The target is a bacterial acyl-CoA thioester hydrolase.

Target sequence: MSEIFSCALQVGWEHLDSNAHMANTAYLDLAVNVRMRFFQASDFSLQEFERLRIGPVVRRDEIDYYREFRLLDAINATLALDGLSDDASHFRLRNEFFRADGRLAARVTISGGWLDLNLRKLTTPPEGIVRAYASLARTEGFEVLKSSLKQ

Starting binder sequence: RFVLDGDVEARLVIDYEPINDDWWRVRITVSTDDGRRATATFIIPSNLPSELRRAAVRIQIDRDFELR

The two are predicted to dock like this:
């Protein structure tokens, strides 16, 4: 049984719009932050992405907004696996962002594939990424996805 | 112009679709629990670094939707 990956973040000035409200796309940046922290914790650093000349390609972002954050609010962020194809070429990841009182403020679900940056073609992720995905807790609605490489 | 006020729950969906080797179509859809919905579409270069892609989306959302 895998514990859900989580980390503590804080609302900063860079997350706010001109009205001092959380900018709607700020959650996408927070989600990238959480995912990078997860990969780093799974021994798959940014140096590995560069060395292997591979990167994720997002095809769909979904953001559900429930409650607001204000400047300097604590954010408890989670990451879970919401879908994966058998060859791991197609992923769906879910971040949830909780207020200090435990209430869900926002949910980000992203889906996409992996791009070989030299060939500019869709590919399967490196084995290190496959292992990292295997370590994530799965959502209750986890789905086996269709491969990004098969039509 | 779409404006989101108050405690209404909302959903933002962004789809990225390749048009060709040089361009991607981005479709942004906003919907709310009270039944409002709006869609905007624009294109970006296929090789846009992901950080700049997110910035382009943010600018477009600010122009078309004014989500608060």
């Amino acid at each position: 049984m895998s514990e859900i990956f989580s980390c503590a973040l804080q609302v900063g000035w860079e997350h706010l719009d001109s009205n001092a409200h959380m900018a709607n796309t700020a959650y996408l940046d927070l989600a990238v932050n959480v995912r990078m922290r997860f990969f780093q914790a799974s021994d798959f650093s940014l140096q590995e992405f560069e060395r292997l000349r591979i990167g994720p390609v997002v095809r769909r972002d979904e953001i559900d907004y429930y409650r607001e954050f204000r400047l300097l609010d604590a954010i408890n962020a989670t990451l879970a696996l919401d879908g994966l194809s058998d060859d791991a070429s197609h992923f769906r990841l879910r971040n949830e962002f909780f207020r200090a009182d435990g209430r869900l403020a926002a949910r980000v679900t992203i889906s996409g594939g992996w791009l070989d940056l030299n060939l500019r073609k869709l590919t399967t992720p490196p084995e290190g990424i496959v292992r990292a995905y295997a370590s994530l807790a799965r959502t209750e609605g986890f789905e086996v996805l269709k491969s990004s490489l098969k039509q | 112009r779409f404006v989101l006020d108050g405690d209404v729950e909302a959903r933002l969906v962004i789809d990225y679709e390749p048009i060709n080797d040089d361009w991607w179509r981005v479709r942004i859809t906003v919907s709310t629990d009270d039944g409002r919905r709006a869609t905007a579409t624009f294109i970006i270069p296929s090789n846009l670094p992901s950080e700049l892609r997110r910035a382009a989306v943010r600018i477009q959302i600010d122009r078309d939707f004014e989500l608060r």

All structures and effects on binding below are computed predictions, presumably sensible guesses but not measurements.

## Round 1

Q: What do A10V, R58Q and I61M do to the starting binder, our reference?

A: Together they are predicted to be neutral, so the reference stays. Binder Q58 trades a salt bridge with target D29 for more hydrogen bonding around target N24 and T25. Binder V10 rests against target Y65, and binder M61 against target N24. Gains and losses may cancel.

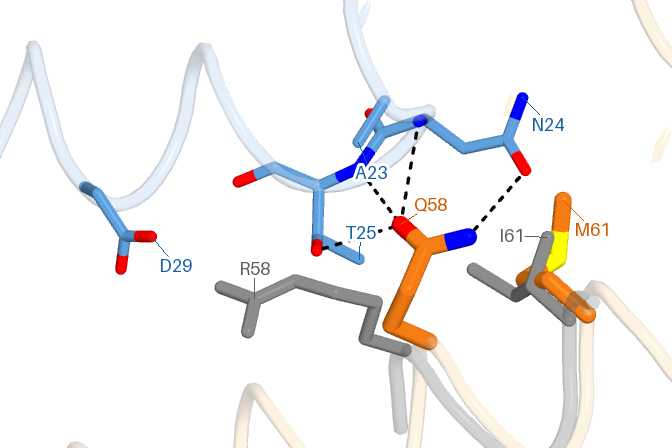
R58Q and I61M, with old side chains gray, new ones orange, and target A23, N24, T25 and D29 blue. Here and below, any dashes link polar atoms that lie close in one sampled model; the text counts only contacts that most of the models share.

## Round 2

Q: How do R11F, I14F and W24V fare on the binder's strands?

A: They are predicted to weaken binding. Binder F14 reaches target T25, L28 and I63, but R11F removes salt bridges to target E62 and D64, and W24V gives up contact with target V57. The added packing apparently cannot repay these losses.

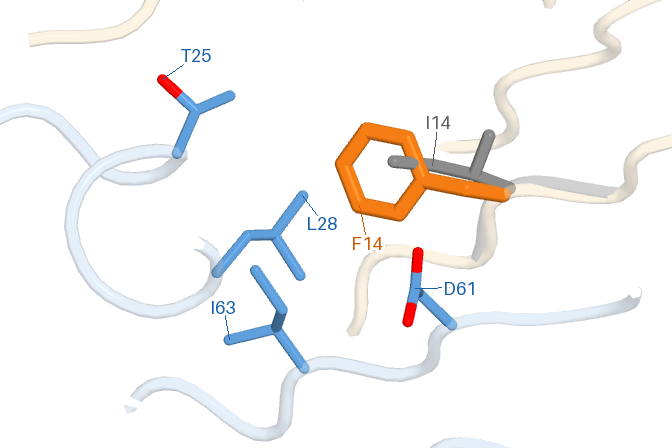
I14F beside target T25, L28, D61 and I63.

## Round 3

Q: What follows from the consecutive mutations L12Y, V13H and I14Y?

A: Predicted affinity decreases sharply. In the reference, binder L12 and I14 form backbone hydrogen bonds with target I63 and D61, while binder V13 lies against target R60 and E62. The mutant cannot be placed reliably, so crowding of the paired strands by the rings is only a possible explanation.

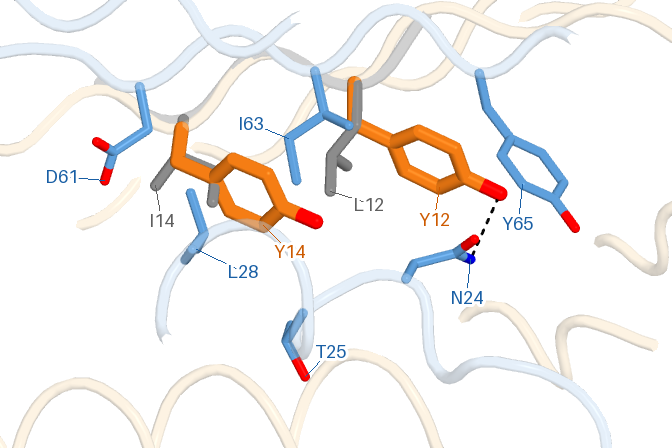
I14Y and L12Y with target N24, L28, D61, I63 and Y65.

## Round 4

Q: What if I14F is paired with Y16L?

A: The design is predicted to bind much more weakly. Both positions keep their backbone hydrogen bonds, and binder F14 adds contact with target L28. Leucine, however, loses the tyrosine's hydrogen bond to target D61 and its contact with target V58, making Y16L a plausible cause.

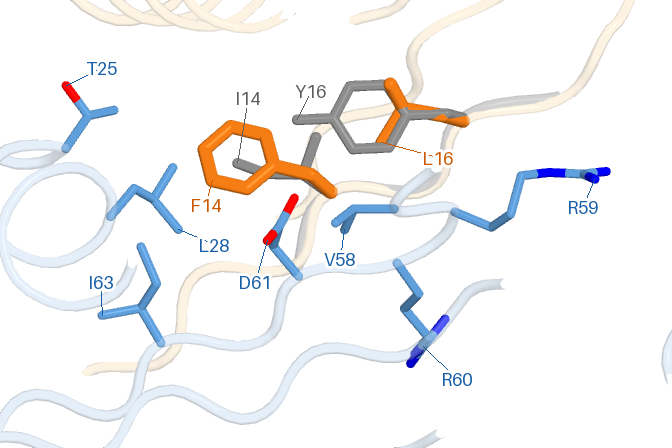
I14F and Y16L near target L28, V58, R59 and D61.

## Round 5

Q: How does the binder respond to R11A, Y16M and P18A?

A: The set is strongly disfavored by the calculation. R11A removes the salt bridges to target E62 and D64, Y16M loses target V58 and D61, and binder A18 only grazes target R59. Side-chain contacts thin out along the strand, so the blame may be shared.

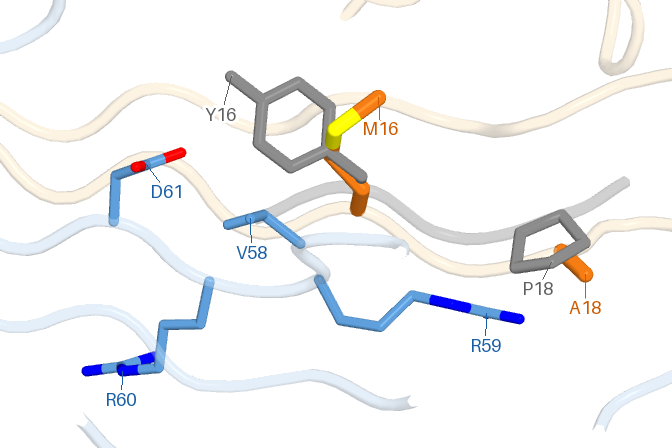
Y16M and P18A alongside target V58 through D61.

## Round 6

Q: What is the effect of the polar substitutions I14N, Y16Q and R58T?

A: They are predicted to be deleterious. Binder N14 adds a hydrogen bond to target D61, but binder Q16 lacks the one tyrosine makes there and no longer meets target V58. R58T also gives up the salt bridge with target D29 and the hydrogen bond to target T25.

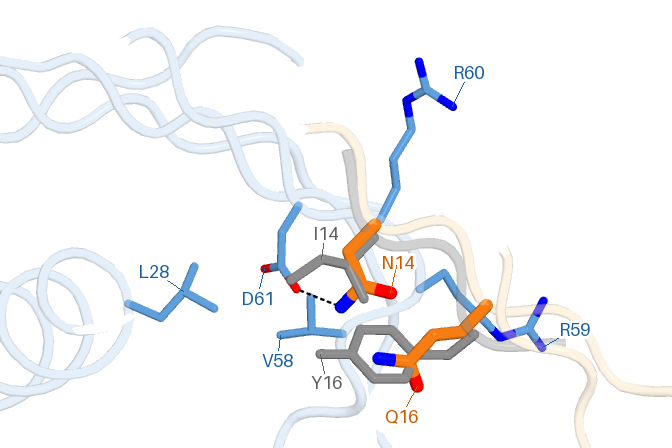
Y16Q and I14N with target L28, V58, R59 and D61.

## Round 7

Q: What happens with A10Y and I61L?

A: They are predicted to strengthen binding, and this design becomes the reference. Binder Y10 keeps the backbone hydrogen bond to target Y65 and now also lies against that residue, although binder L12 loses contact with it. Binder L61, like isoleucine, only brushes target T25. The new ring therefore seems the likelier contributor, though it is not tested alone.

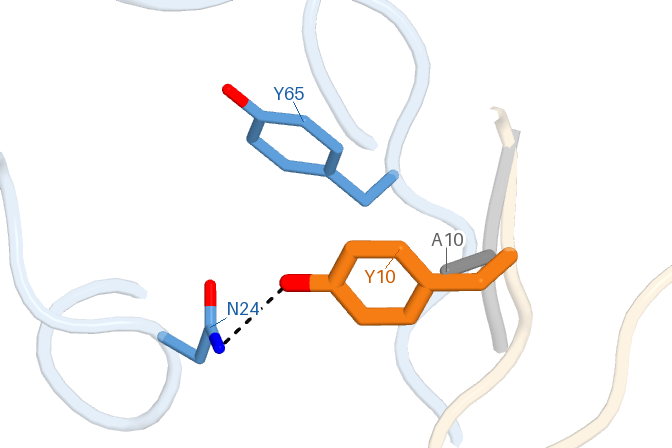
A10Y next to target N24 and Y65.

## Round 8

Q: How do L12I, W24T and L52E compare with the new reference?

A: Predicted affinity is essentially unchanged, and they are not kept. Binder I12 holds target I63 as leucine does, and binder position 52 makes no lasting contact either way. W24T loses target V57 and R59, suggesting the tryptophan is dispensable here.

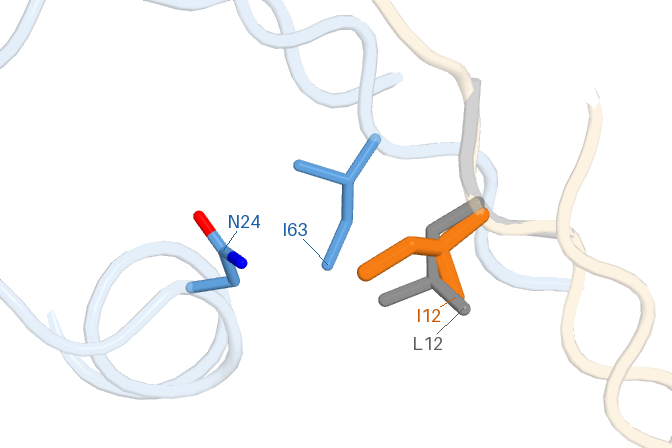
L12I with target N24 and I63.

## Round 9

Q: What comes of the aliphatic swaps I14V, P18L and L67I?

A: Predicted affinity decreases. Binder V14 preserves the contacts with target D61, but P18L lets go of target R59, and L67I of target N24. Those losses may outweigh the packing gained elsewhere.

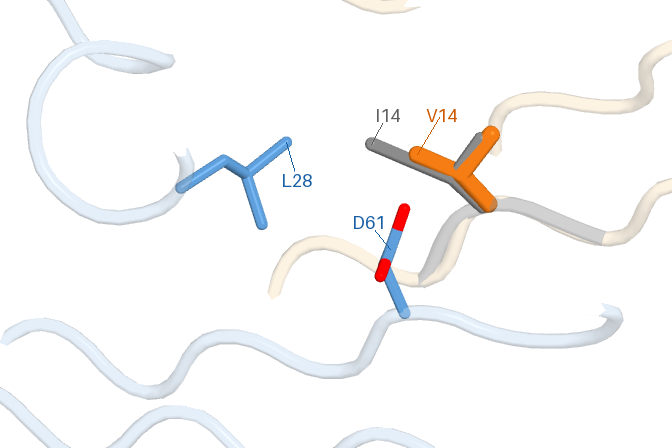
I14V beside target L28 and D61.

## Round 10

Q: Do Y10F, D15N and E17D make a difference?

A: They are predicted to weaken binding. Binder F10 still meets target Y65, and binder position 17 stays off the interface. D15N replaces a salt bridge to target R60 with a hydrogen bond, so the lost charge is a reasonable suspect, though the missing tyrosine hydroxyl could also matter.

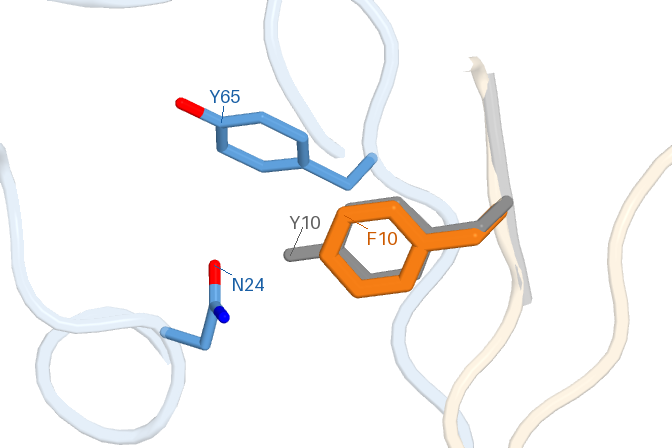
Y10F near target N24 and Y65.

## Round 11

Q: What do E9A in a binder loop and R54W in its helix bring?

A: The pair is disfavored by the calculation. Binder W54 spreads over target L28, D29 and V32 but cannot form arginine's salt bridge with that aspartate. E9A loosens contact with target Y66. More nonpolar surface seems a poor exchange for these interactions.

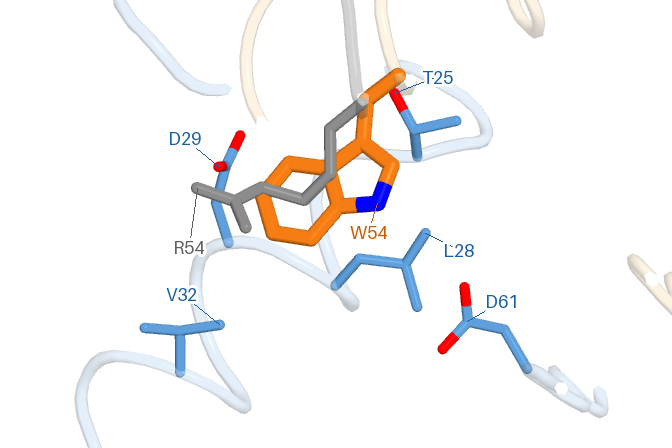
R54W with target T25, L28, D29 and V32.

## Round 12

Q: What if R58Q returns, now with G6R and S46A?

A: The design is predicted to bind more tightly and becomes the reference. In the outgoing reference, binder R58 touches target T25 and bonds to the backbone of target L16. Glutamine instead hydrogen-bonds to the backbones and side chains of target N24 and T25. Binder R6 and A46 make no lasting contacts, but binder R1 gains a salt bridge with target D17, and binder F2 engages target N24. Unlike in round 1, R58Q sacrifices no salt bridge, which may explain the difference, although the accompanying mutations also differ.

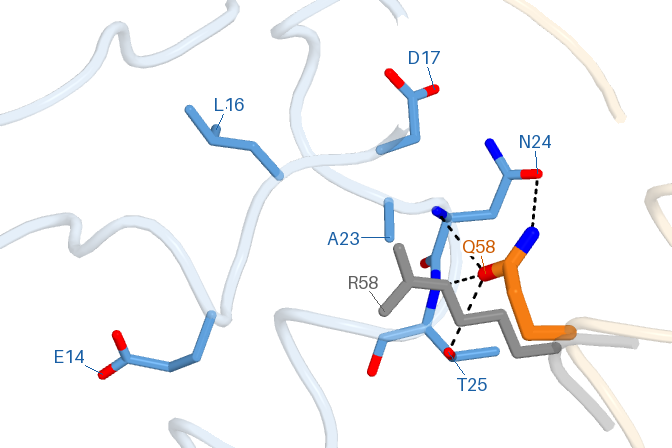
R58Q among target L16, D17, N24 and T25.

## Round 13

Q: How do L12I and L67F perform together?

A: They are predicted to be neutral, leaving the reference in place. Binder I12 keeps its backbone pairing with target I63, and both new side chains touch target N24. Binder F2 loses that residue, while binder R6 takes over from R1 at target D17. Contacts seem merely redistributed.

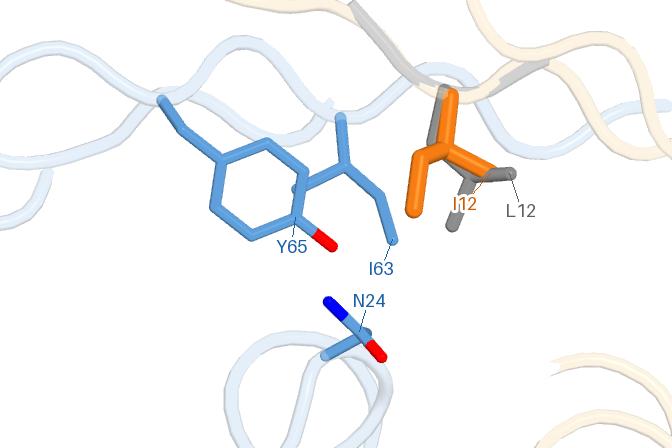
L12I beside target N24, I63 and Y65.

## Round 14

Q: What results from Y10M with L61Y?

A: The pair is predicted to be deleterious. Binder M10 retains the contacts with target Y65, and binder Y61 adds a hydrogen bond to target N24, so local contacts do not explain the result. The cost may lie in losing the ring at position 10, or in binder R1 and F2 releasing target D17 and N24.

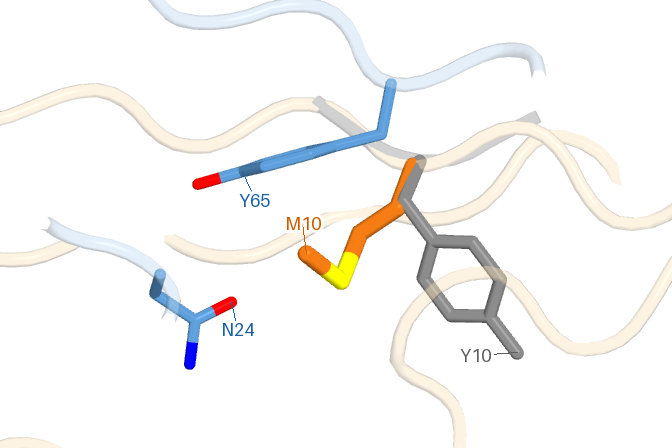
Y10M with target N24 and Y65.

## Round 15

Q: What about R1K and L4V at the binder's N-terminus?

A: Predicted affinity holds about level, and the reference stays. Lysine preserves the salt bridge to target D17. Valine keeps contact with target Y65 while exchanging target E68 for R67. Similar chemistry appears to suffice at both positions.

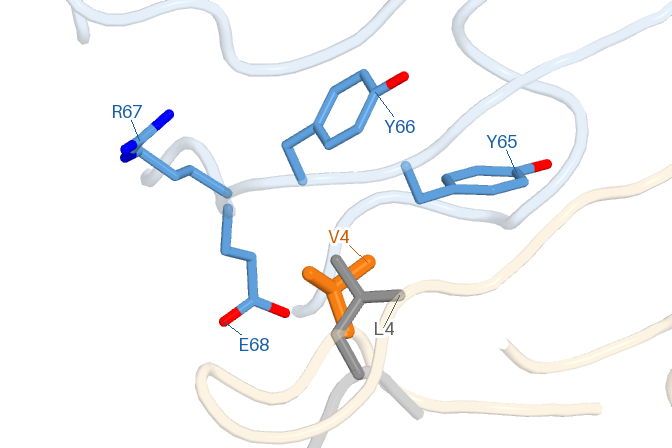
L4V alongside target Y65 through E68.

## Round 16

Q: How do R1Q, F2Q and Y16R affect the design?

A: They are predicted to weaken binding greatly. Neither glutamine holds the target, so these positions lose target D17, N24 and Y65. Binder R16 forms a salt bridge with target D61 but lacks tyrosine's packing against target V58 and R59. The new charge pair apparently cannot cover the combined losses.

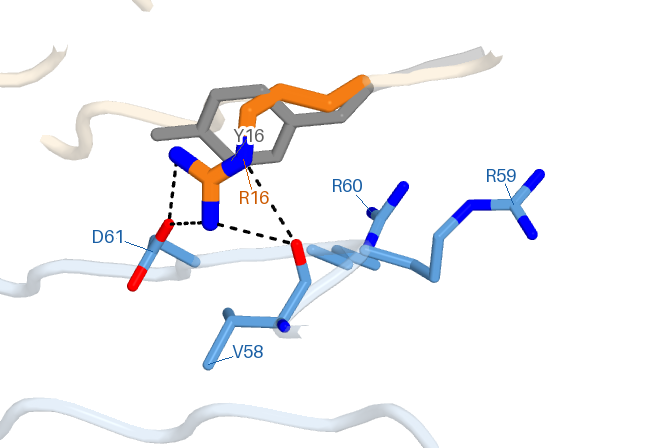
Y16R near target V58, R59, R60 and D61.

## What the predictions favor

The best design comes from round 12. It carries G6R, A10Y, S46A, R58Q and I61L, and is predicted to bind far more tightly than the start.

Final binder sequence: RFVLDRDVEYRLVIDYEPINDDWWRVRITVSTDDGRRATATFIIPANLPSELRRAAVQIQLDRDFELR

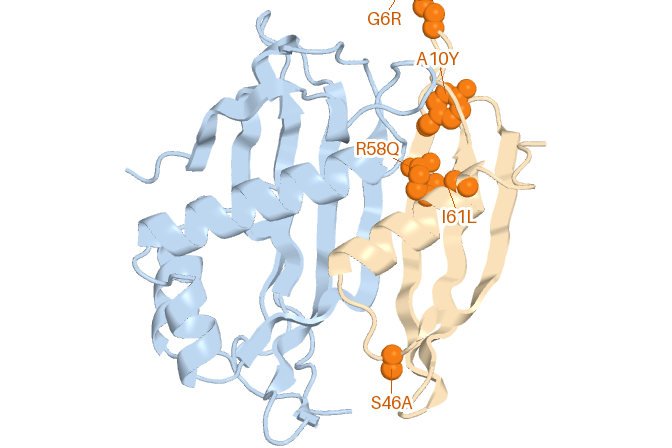
The final complex, with the target pale blue, the binder pale orange, and side chains that differ from the start as orange spheres.

The predictions favor a binder strand whose positions 10, 12, 14 and 16 pair with the backbone of target Y65, I63, D61 and R59. They prefer tyrosine at 10 and 16 and isoleucine at 14, and accept leucine or isoleucine at 12. Charges on the strand's other face complement the target, with binder R11 meeting target E62 and D64, and binder D15 meeting target R60.

Around this strand, the favored binder has proline at 18 against target R59, arginine at 54 for target D29, and glutamine at 58 for target N24 and T25. Its N-terminus offers a positive charge to target D17 and hydrophobic side chains to target Y65.

Because mutations always come in groups, each preference is an inference. The clearest warning is against replacing binder Y16, which combines ring packing with a hydrogen bond. The calculation also disfavors sets that fill binder positions 12 to 14 with rings or remove the charges at 11, 15 or 54.